Target, an ArnR1-like winged helix-turn-helix domain-containing protein from the TACK group: MKYRSRTDITAQILEAANGGVTKTKIMYKAFLSYAQLKEYLTVLVENKLLEYIEGEQIYKTTDKGNRFLKIYNQIGEYVAPDLEK

Starting binder, a nanobody numbered sequentially along its chain: EVQLQASGGGFVQPGGSLRLSCAASGYTESLLAVGWFRQAPGKEREFVSAILLLFSDSTYYADSVKGRFTISRDNSKNTVYLQMNSLRAEDTATYYCAPPSPDGRRPRPEDSDYWGQGTQVTVSS

Computed backbone of the complex, before any changes:
């Protein structure tokens, strides 16, 4: 848990925000400080992996964000193929 | 649609180095990752390395190349590199770079439209 890459944290945020979620819930689910949360949400919205729905004050993982999650999991299979043995 | 083209292969002696290039064109805005794969004659295509293209690029390597190969990206260009050091005869293969599969499944070796042309690396005395 102590050694999460920025990509691992991104995946956790995108998983948490599928279906739409408040920023406070993202913070708890992804174990982020407020400063980290603000940084990640800004970058993920700018890169269109996450969208902010202002009227509802929620963040929702986009189709691009879900493509990222699929790729992230695919790479995990390539680098850990012994799971299939 | 994004298209990737591998280049930079050649002949090299054992212990030598080569740098492969993977140039991206088309709808590169949608490109989230690049993977390197290789295939020697009579063998199955195998994973070599991958890079996730985000604000904090993440790199991944097969155990057989870890410590010898480095994947990287040029920030100003749509190009991914595979720096291959301490080359061995067993690294001889055709090398391919590929985007993530569009349907999320692992592409098969016979999917030639997906893999495109590769670049030959030959390591021999």
């Amino acid at each position: 848990m102590k050694y999460r890459s920025r990509t691992d944290i991104t995946a956790q945020i995108l998983e948490a925000a599928n279906g739409g979620v408040t920023k406070t819930k993202i913070m708890y689910k992804a174990f982020l400080s407020y400063a980290q949360l603000k940084e990640y949400l800004t970058v993920l919205v700018e890169n269109k992996l996450l969208e902010y729905i202002e009227g509802e004050q929620i963040y929702k993982t986009t189709d691009k964000g879900n493509r990222f999650l699929k790729i992230y999991n695919q790479i995990g299979e390539y680098v850990a193929p012994d799971l299939e043995k | 649609e994004v298209q990737l083209q591998a280049s930079g292969g050649g002949f090299v002696q054992p212990g030598g180095s080569l740098r492969l290039s993977c140039a991206a064109s088309g709808y590169t805005e949608s490109l989230l990752a690049v993977g390197w794969f290789r295939q020697a004659p009579g063998k199955e295509r195998e994973f070599v390395s991958a890079i996730l293209l985000l604000f904090s690029d993440s790199t991944y390597y097969a155990d057989s190349v870890k410590g010898r190969f480095t994947i990287s990206r040029d920030n100003s260009k749509n190009t991914v590199y595979l720096q291959m050091n301490s080359l061995r005869a067993e690294d001889t293969a055709t090398y391919y770079c590929a985007p993530p599969s569009p349907d999320g499944r692992r592409p098969r070796p016979e999917d030639s439209d997906y893999w495109g042309q590769g670049t030959q690396v030959t390591v021999s005395s």

The site is mostly helical, comprising target residues S5 to T10, Y40 to L49 and K64 to V79. All structures and binding changes here are computed predictions, not measurements.

## Mutant 1: L32H and F55S

Binder L32 in CDR1 packs against target K64, R67, F68 and I71, while F55 in CDR2 meets R6 and V43. What happens if both become more polar?

Result: The pair is predicted to weaken binding. H32 loses F68, and S55 only grazes the target. New hydrogen bonds elsewhere apparently cannot replace the lost packing.

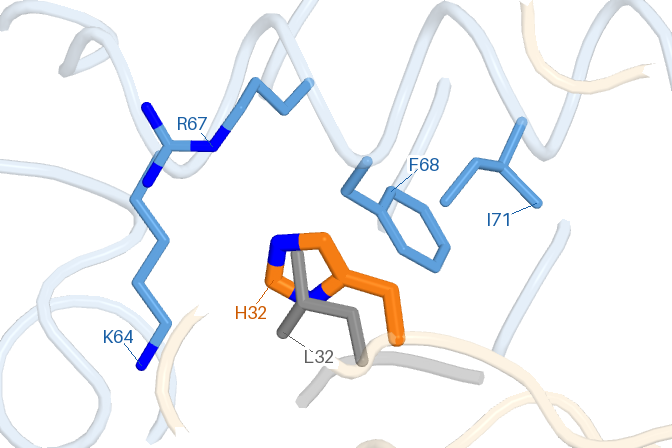
L32H beside target K64, R67, F68 and I71, with the old side chain gray, the new one orange and target residues blue. Here and below, any dashes link polar atoms that lie close in one sampled model; a bond that most other predictions lack is treated as absent in the text.

## Mutant 2: F55W and P107A

CDR3's P107 only brushes target Y78. How does trimming it, while enlarging the F55 ring, affect binding?

Result: This mutant is predicted to bind more tightly and becomes the current lead. W55 keeps R6 and V43, adds T7 and Y40, and hydrogen-bonds to target T10. A107 has no lasting contact, so the broad indole is the likelier cause, though neither mutation is tested alone.

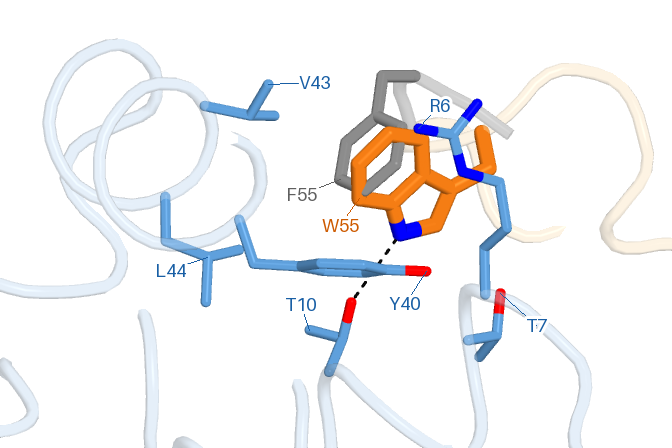
F55W among target R6, T7, T10, Y40, V43 and L44.

## Mutant 3: A33K

Binder A33 in CDR1 lightly touches target I71. What does a lysine do here?

Result: It is predicted to be very harmful. No reliable pose emerges to explain why, though a long, charged side chain may not fit beside this hydrophobic surface.

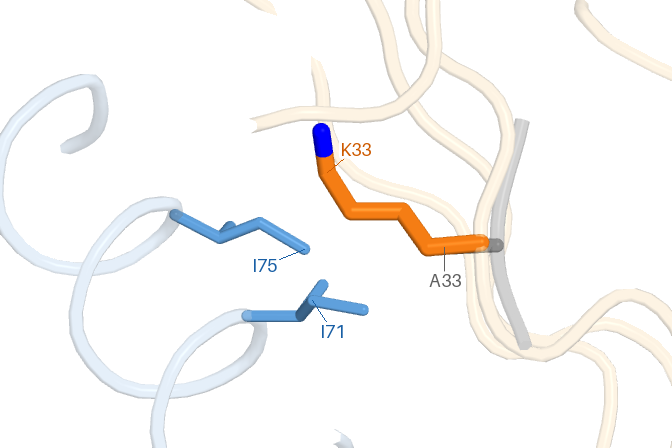
A33K near target I71 and I75.

## Mutant 4: L32D and S58R

Binder L32 lies against target K64, R67, F68 and I71, and CDR2's S58 hydrogen-bonds to T7. What if both carry charges?

Result: Weaker binding is predicted. D32 forms a salt bridge with target R67 and R58 hydrogen-bonds to S5, but the pose shifts. D32 loses K64 and F68, and binder L54 and W55 shed contacts, probably outweighing the gains.

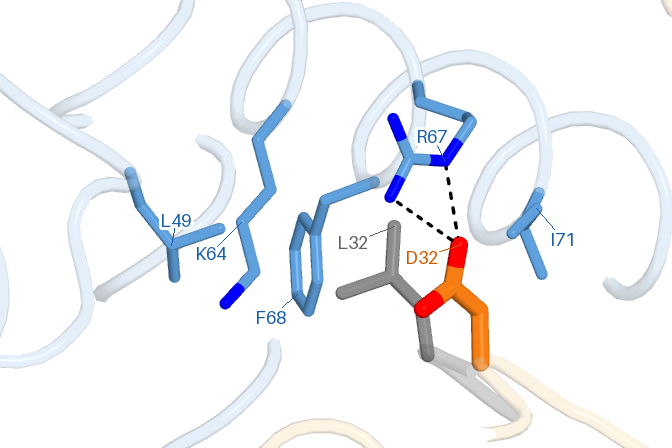
L32D with target L49, K64, R67, F68 and I71.

## Mutant 5: E29T and D57L

Binder E29 in CDR1 grazes target K64, and D57 in CDR2 grazes R6. What follows from removing both acids?

Result: The mutations are predicted to be harmful. Neither replacement holds a contact, while binder L54 loses T10 and W55 loses T7. The acids may offer loose attraction to the basic residues nearby.

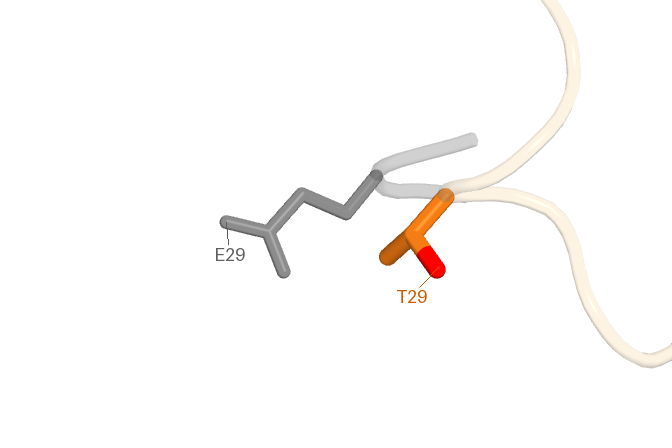
E29T, with no target residue close enough to draw.

## Mutant 6: L54E and D103E

CDR2's L54 packs against target T10, N47, L49 and F68, while CDR3's D103 has no stable partner. How do two glutamates fare?

Result: The mutant is predicted to bind more weakly. E54 trades leucine's packing for a salt bridge with target K64, and binder W55 loses its T10 hydrogen bond. E103 remains unengaged, making position 54 the likelier cause.

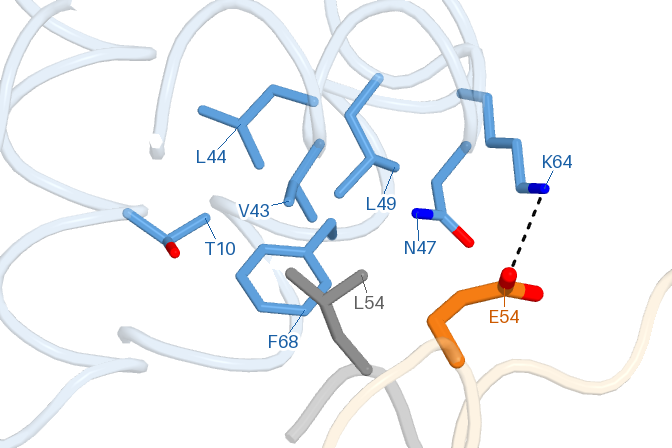
L54E amid target T10, V43, L44, N47, L49, K64 and F68.

## Mutant 7: E29H and D57T

Binder E29 and D57 lie at the fringes of target K64 and R6. What if both replacements are polar?

Result: This pair is predicted to weaken binding. H29 still skims K64, T57 has no steady contact, and binder L54 loses T10. Lost negative charge could again matter, but the contacts explain little.

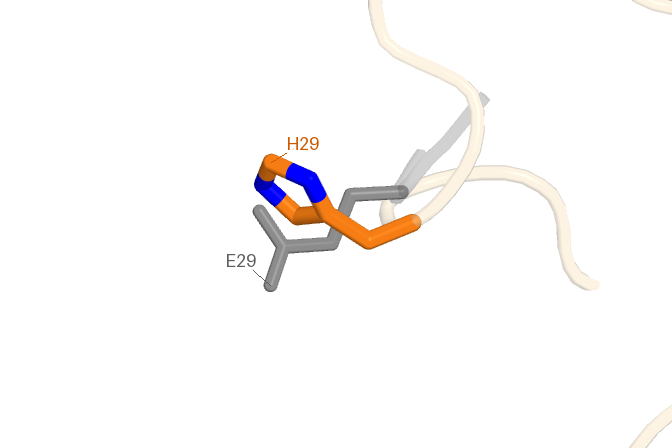
E29H, with no target residue within drawing range.

## Mutant 8: W55Y

Binder W55 covers target R6, T7, Y40 and V43 and hydrogen-bonds to T10. How does tyrosine compare?

Result: The swap is predicted to be harmful. Y55 keeps the hydrogen bond but loses T7 and Y40. This single mutation suggests that the breadth of tryptophan's ring matters.

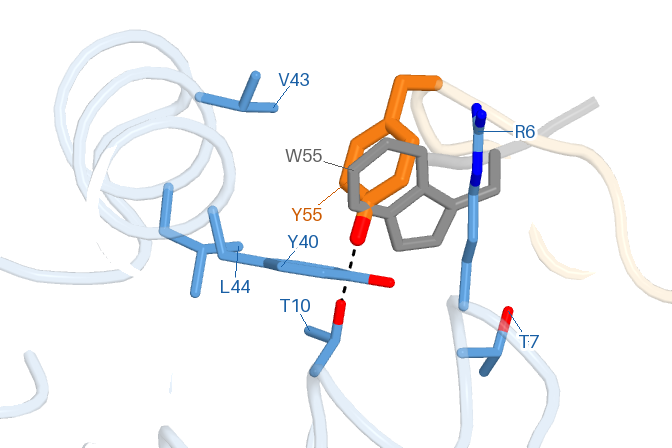
W55Y against target R6, T7, T10, Y40, V43 and L44.

## Mutant 9: S30E

CDR1's S30 just reaches target R67. What does an acid do here?

Result: The mutation is predicted to be harmless, with no clear gain, so the current lead stays. E30 merely brushes target K64, probably too peripherally to matter.

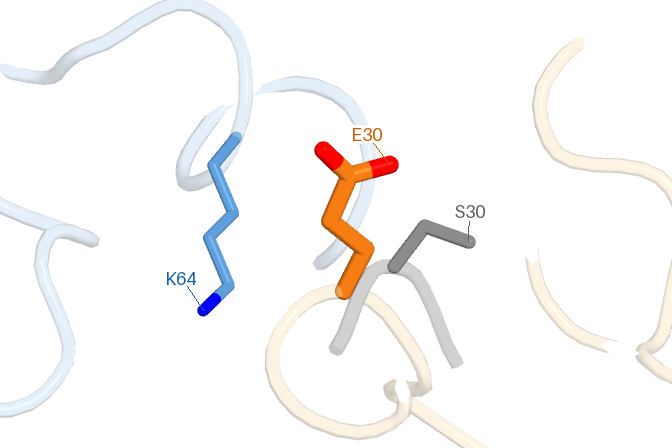
S30E near target K64.

## Mutant 10: S58G

Binder S58 hydrogen-bonds to target T7. What happens without its side chain?

Result: Glycine is predicted to strengthen binding, and this mutant becomes the current lead. G58 hardly contacts T7, but binder D57 now packs against S5 and hydrogen-bonds to the R6 backbone, and L52 gains Y72. Glycine's small size or flexibility may let CDR2 settle closer.

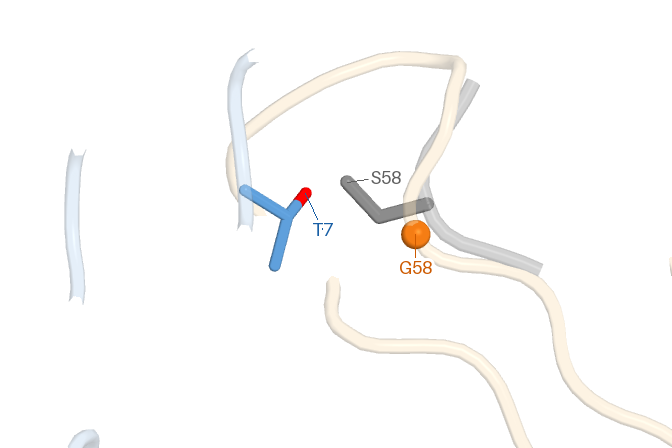
S58G beside target T7.

## Mutant 11: L52I and D103A

CDR2's L52 rests on target F68, I71, Y72 and I75, whereas binder D103 has no lasting contact. What comes of reshaping one and shortening the other?

Result: The pair is predicted to be helpful and is carried forward in the current lead. I52 exchanges I71 for T7, A103 packs against R67 and K70, and binder S101 packs against I71 and Q74. Alanine may nestle against the basic side chains' carbon stems, but either mutation could supply the gain.

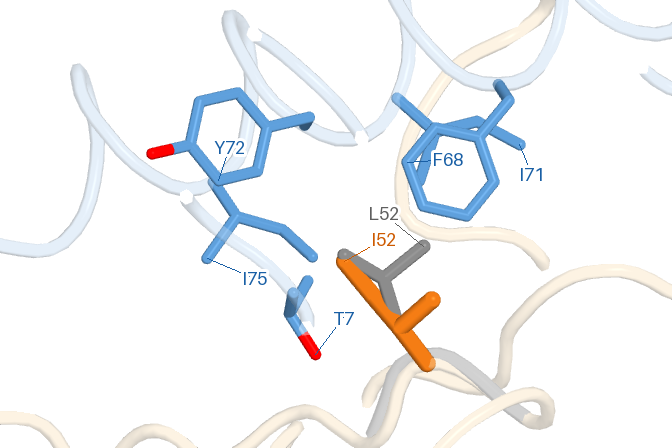
L52I with target T7, F68, I71, Y72 and I75.

## Mutant 12: L32T

Binder L32 still spans target K64, R67, F68 and I71. How does a shorter, branched residue do?

Result: Threonine is predicted to weaken binding. It keeps only F68 and I71, and binder A103 loses R67 and K70. Leucine's nonpolar reach seems to suit this patch.

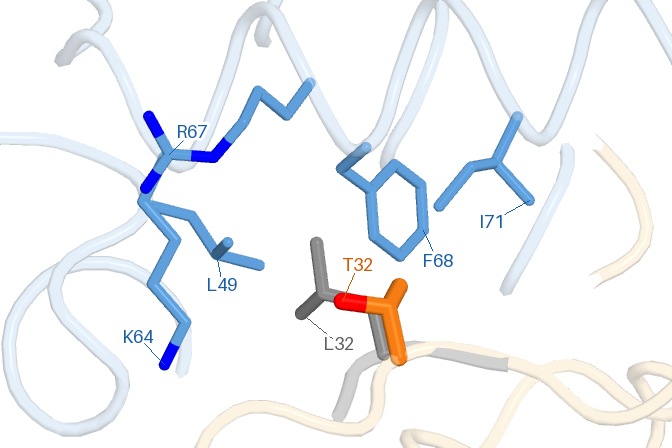
L32T near target L49, K64, R67, F68 and I71.

## Mutant 13: S30Y and D57Y

Binder S30 now has no steady contact, while D57 packs against target S5 and R6 and hydrogen-bonds to the R6 backbone and to T7. What do two tyrosines bring?

Result: Much weaker binding is predicted. Y30 only skims R67, Y57 disengages, and binder L32 loses K64 and F68. Losing aspartate's hydrogen bonds is the likeliest cause, though Y30 may contribute.

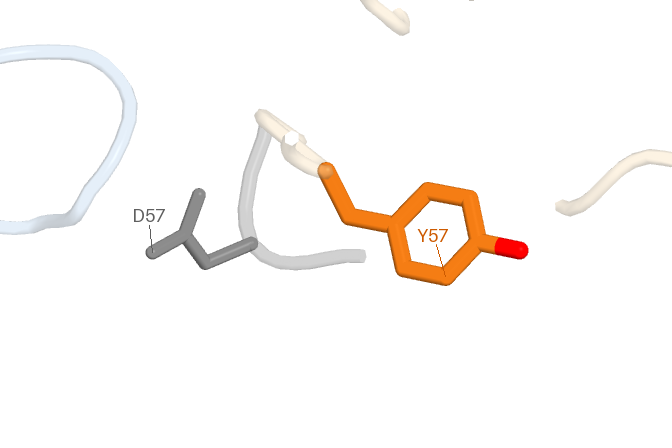
D57Y, with the old binder laid onto the new pose and no target residue close enough to draw.

## Mutant 14: L54I and S101G

Binder L54 contacts target T10, N47 and F68, and CDR3's S101 contacts I71 and Q74. What is the effect of isoleucine and glycine?

Result: Together they are predicted to be harmful. I54 gains V43 but loses T10 and F68, G101 only grazes Q74, and binder D57 loses its hydrogen bonds to T7. Poorer packing at either position could be responsible.

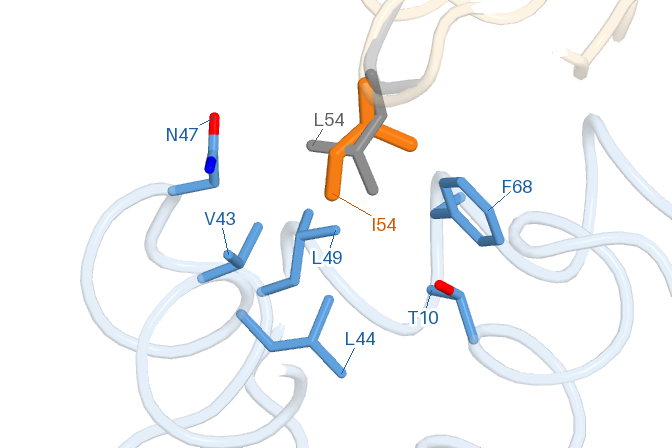
L54I among target T10, V43, L44, N47, L49 and F68.

## Mutant 15: L54Y

Binder L54 sits among target T10, N47 and F68. What if it becomes aromatic?

Result: This mutant is predicted to bind far more weakly. Y54 adds L49 and a hydrogen bond to K64 but loses T10, and binder W55 loses its hydrogen bond to the R6 backbone. The ring may crowd the loop, although the contacts do not fully explain so large a drop.

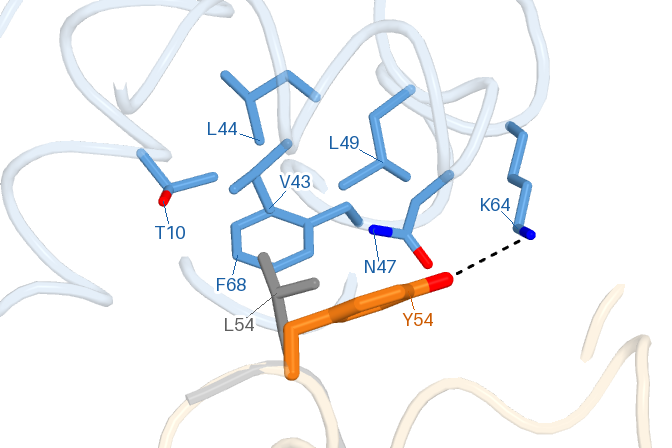
L54Y with target T10, V43, L44, N47, L49, K64 and F68.

## Mutant 16: W55F and P100I

Binder W55 covers target R6, T7, Y40 and V43, hydrogen-bonding to T10 and the R6 backbone. CDR3's P100 rests on I75. How do these hydrophobic swaps play out?

Result: They are predicted to weaken binding. I100 adds I71 and Q74, but F55 loses T7 and cannot form the indole's hydrogen bonds. Binder D57 gains a salt bridge with R6 while losing its bonds to T7. Tryptophan's removal probably matters, though P100I is not tested separately.

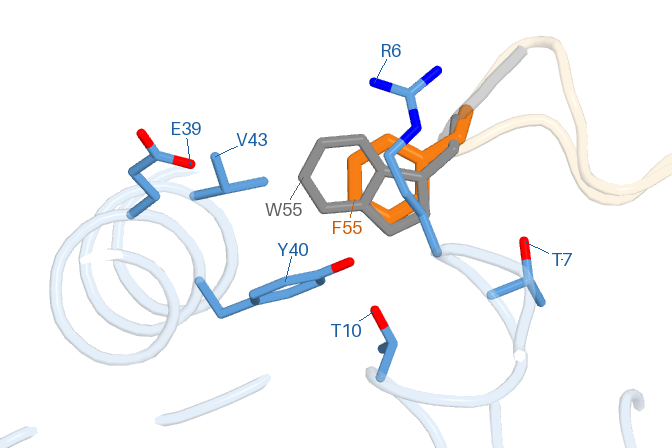
W55F beside target R6, T7, T10, E39, Y40 and V43.

## What the target wants

The best design is mutant 11, carrying L52I, F55W, S58G, D103A and P107A. It is predicted to bind far more tightly than the start, with a confidently modelled interface.

Its sequence: EVQLQASGGGFVQPGGSLRLSCAASGYTESLLAVGWFRQAPGKEREFVSAIILLWSDGTYYADSVKGRFTISRDNSKNTVYLQMNSLRAEDTATYYCAPPSPAGRRARPEDSDYWGQGTQVTVSS

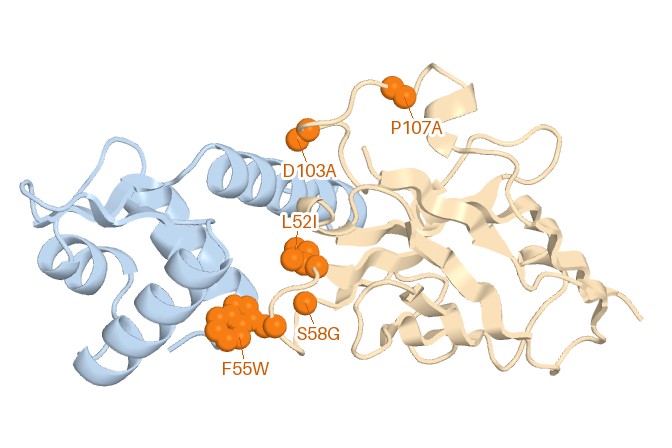
The final complex, with the target pale blue, the binder pale orange and side chains differing from the start as orange spheres.

The predictions favor a closely fitted CDR2: tryptophan at 55 across target R6, T7, Y40 and V43, leucine at 54 against T10, N47 and F68, and aspartate at 57 hydrogen-bonding to R6 and T7, with glycine beside it at 58.

Along the target's K64 to V79 stretch, they favor nonpolar packing from binder L32 and I52, with small residues at 33 and 103. Binder F37 and F47 cover target Y78, and A50 and Y60 meet I75, though these are never varied.

They argue against lysine at 33, tyrosine at 54, smaller side chains at 55 and replacing D57. Mutants that trade leucine's packing at 32 or 54 for a salt bridge are also predicted to bind more weakly.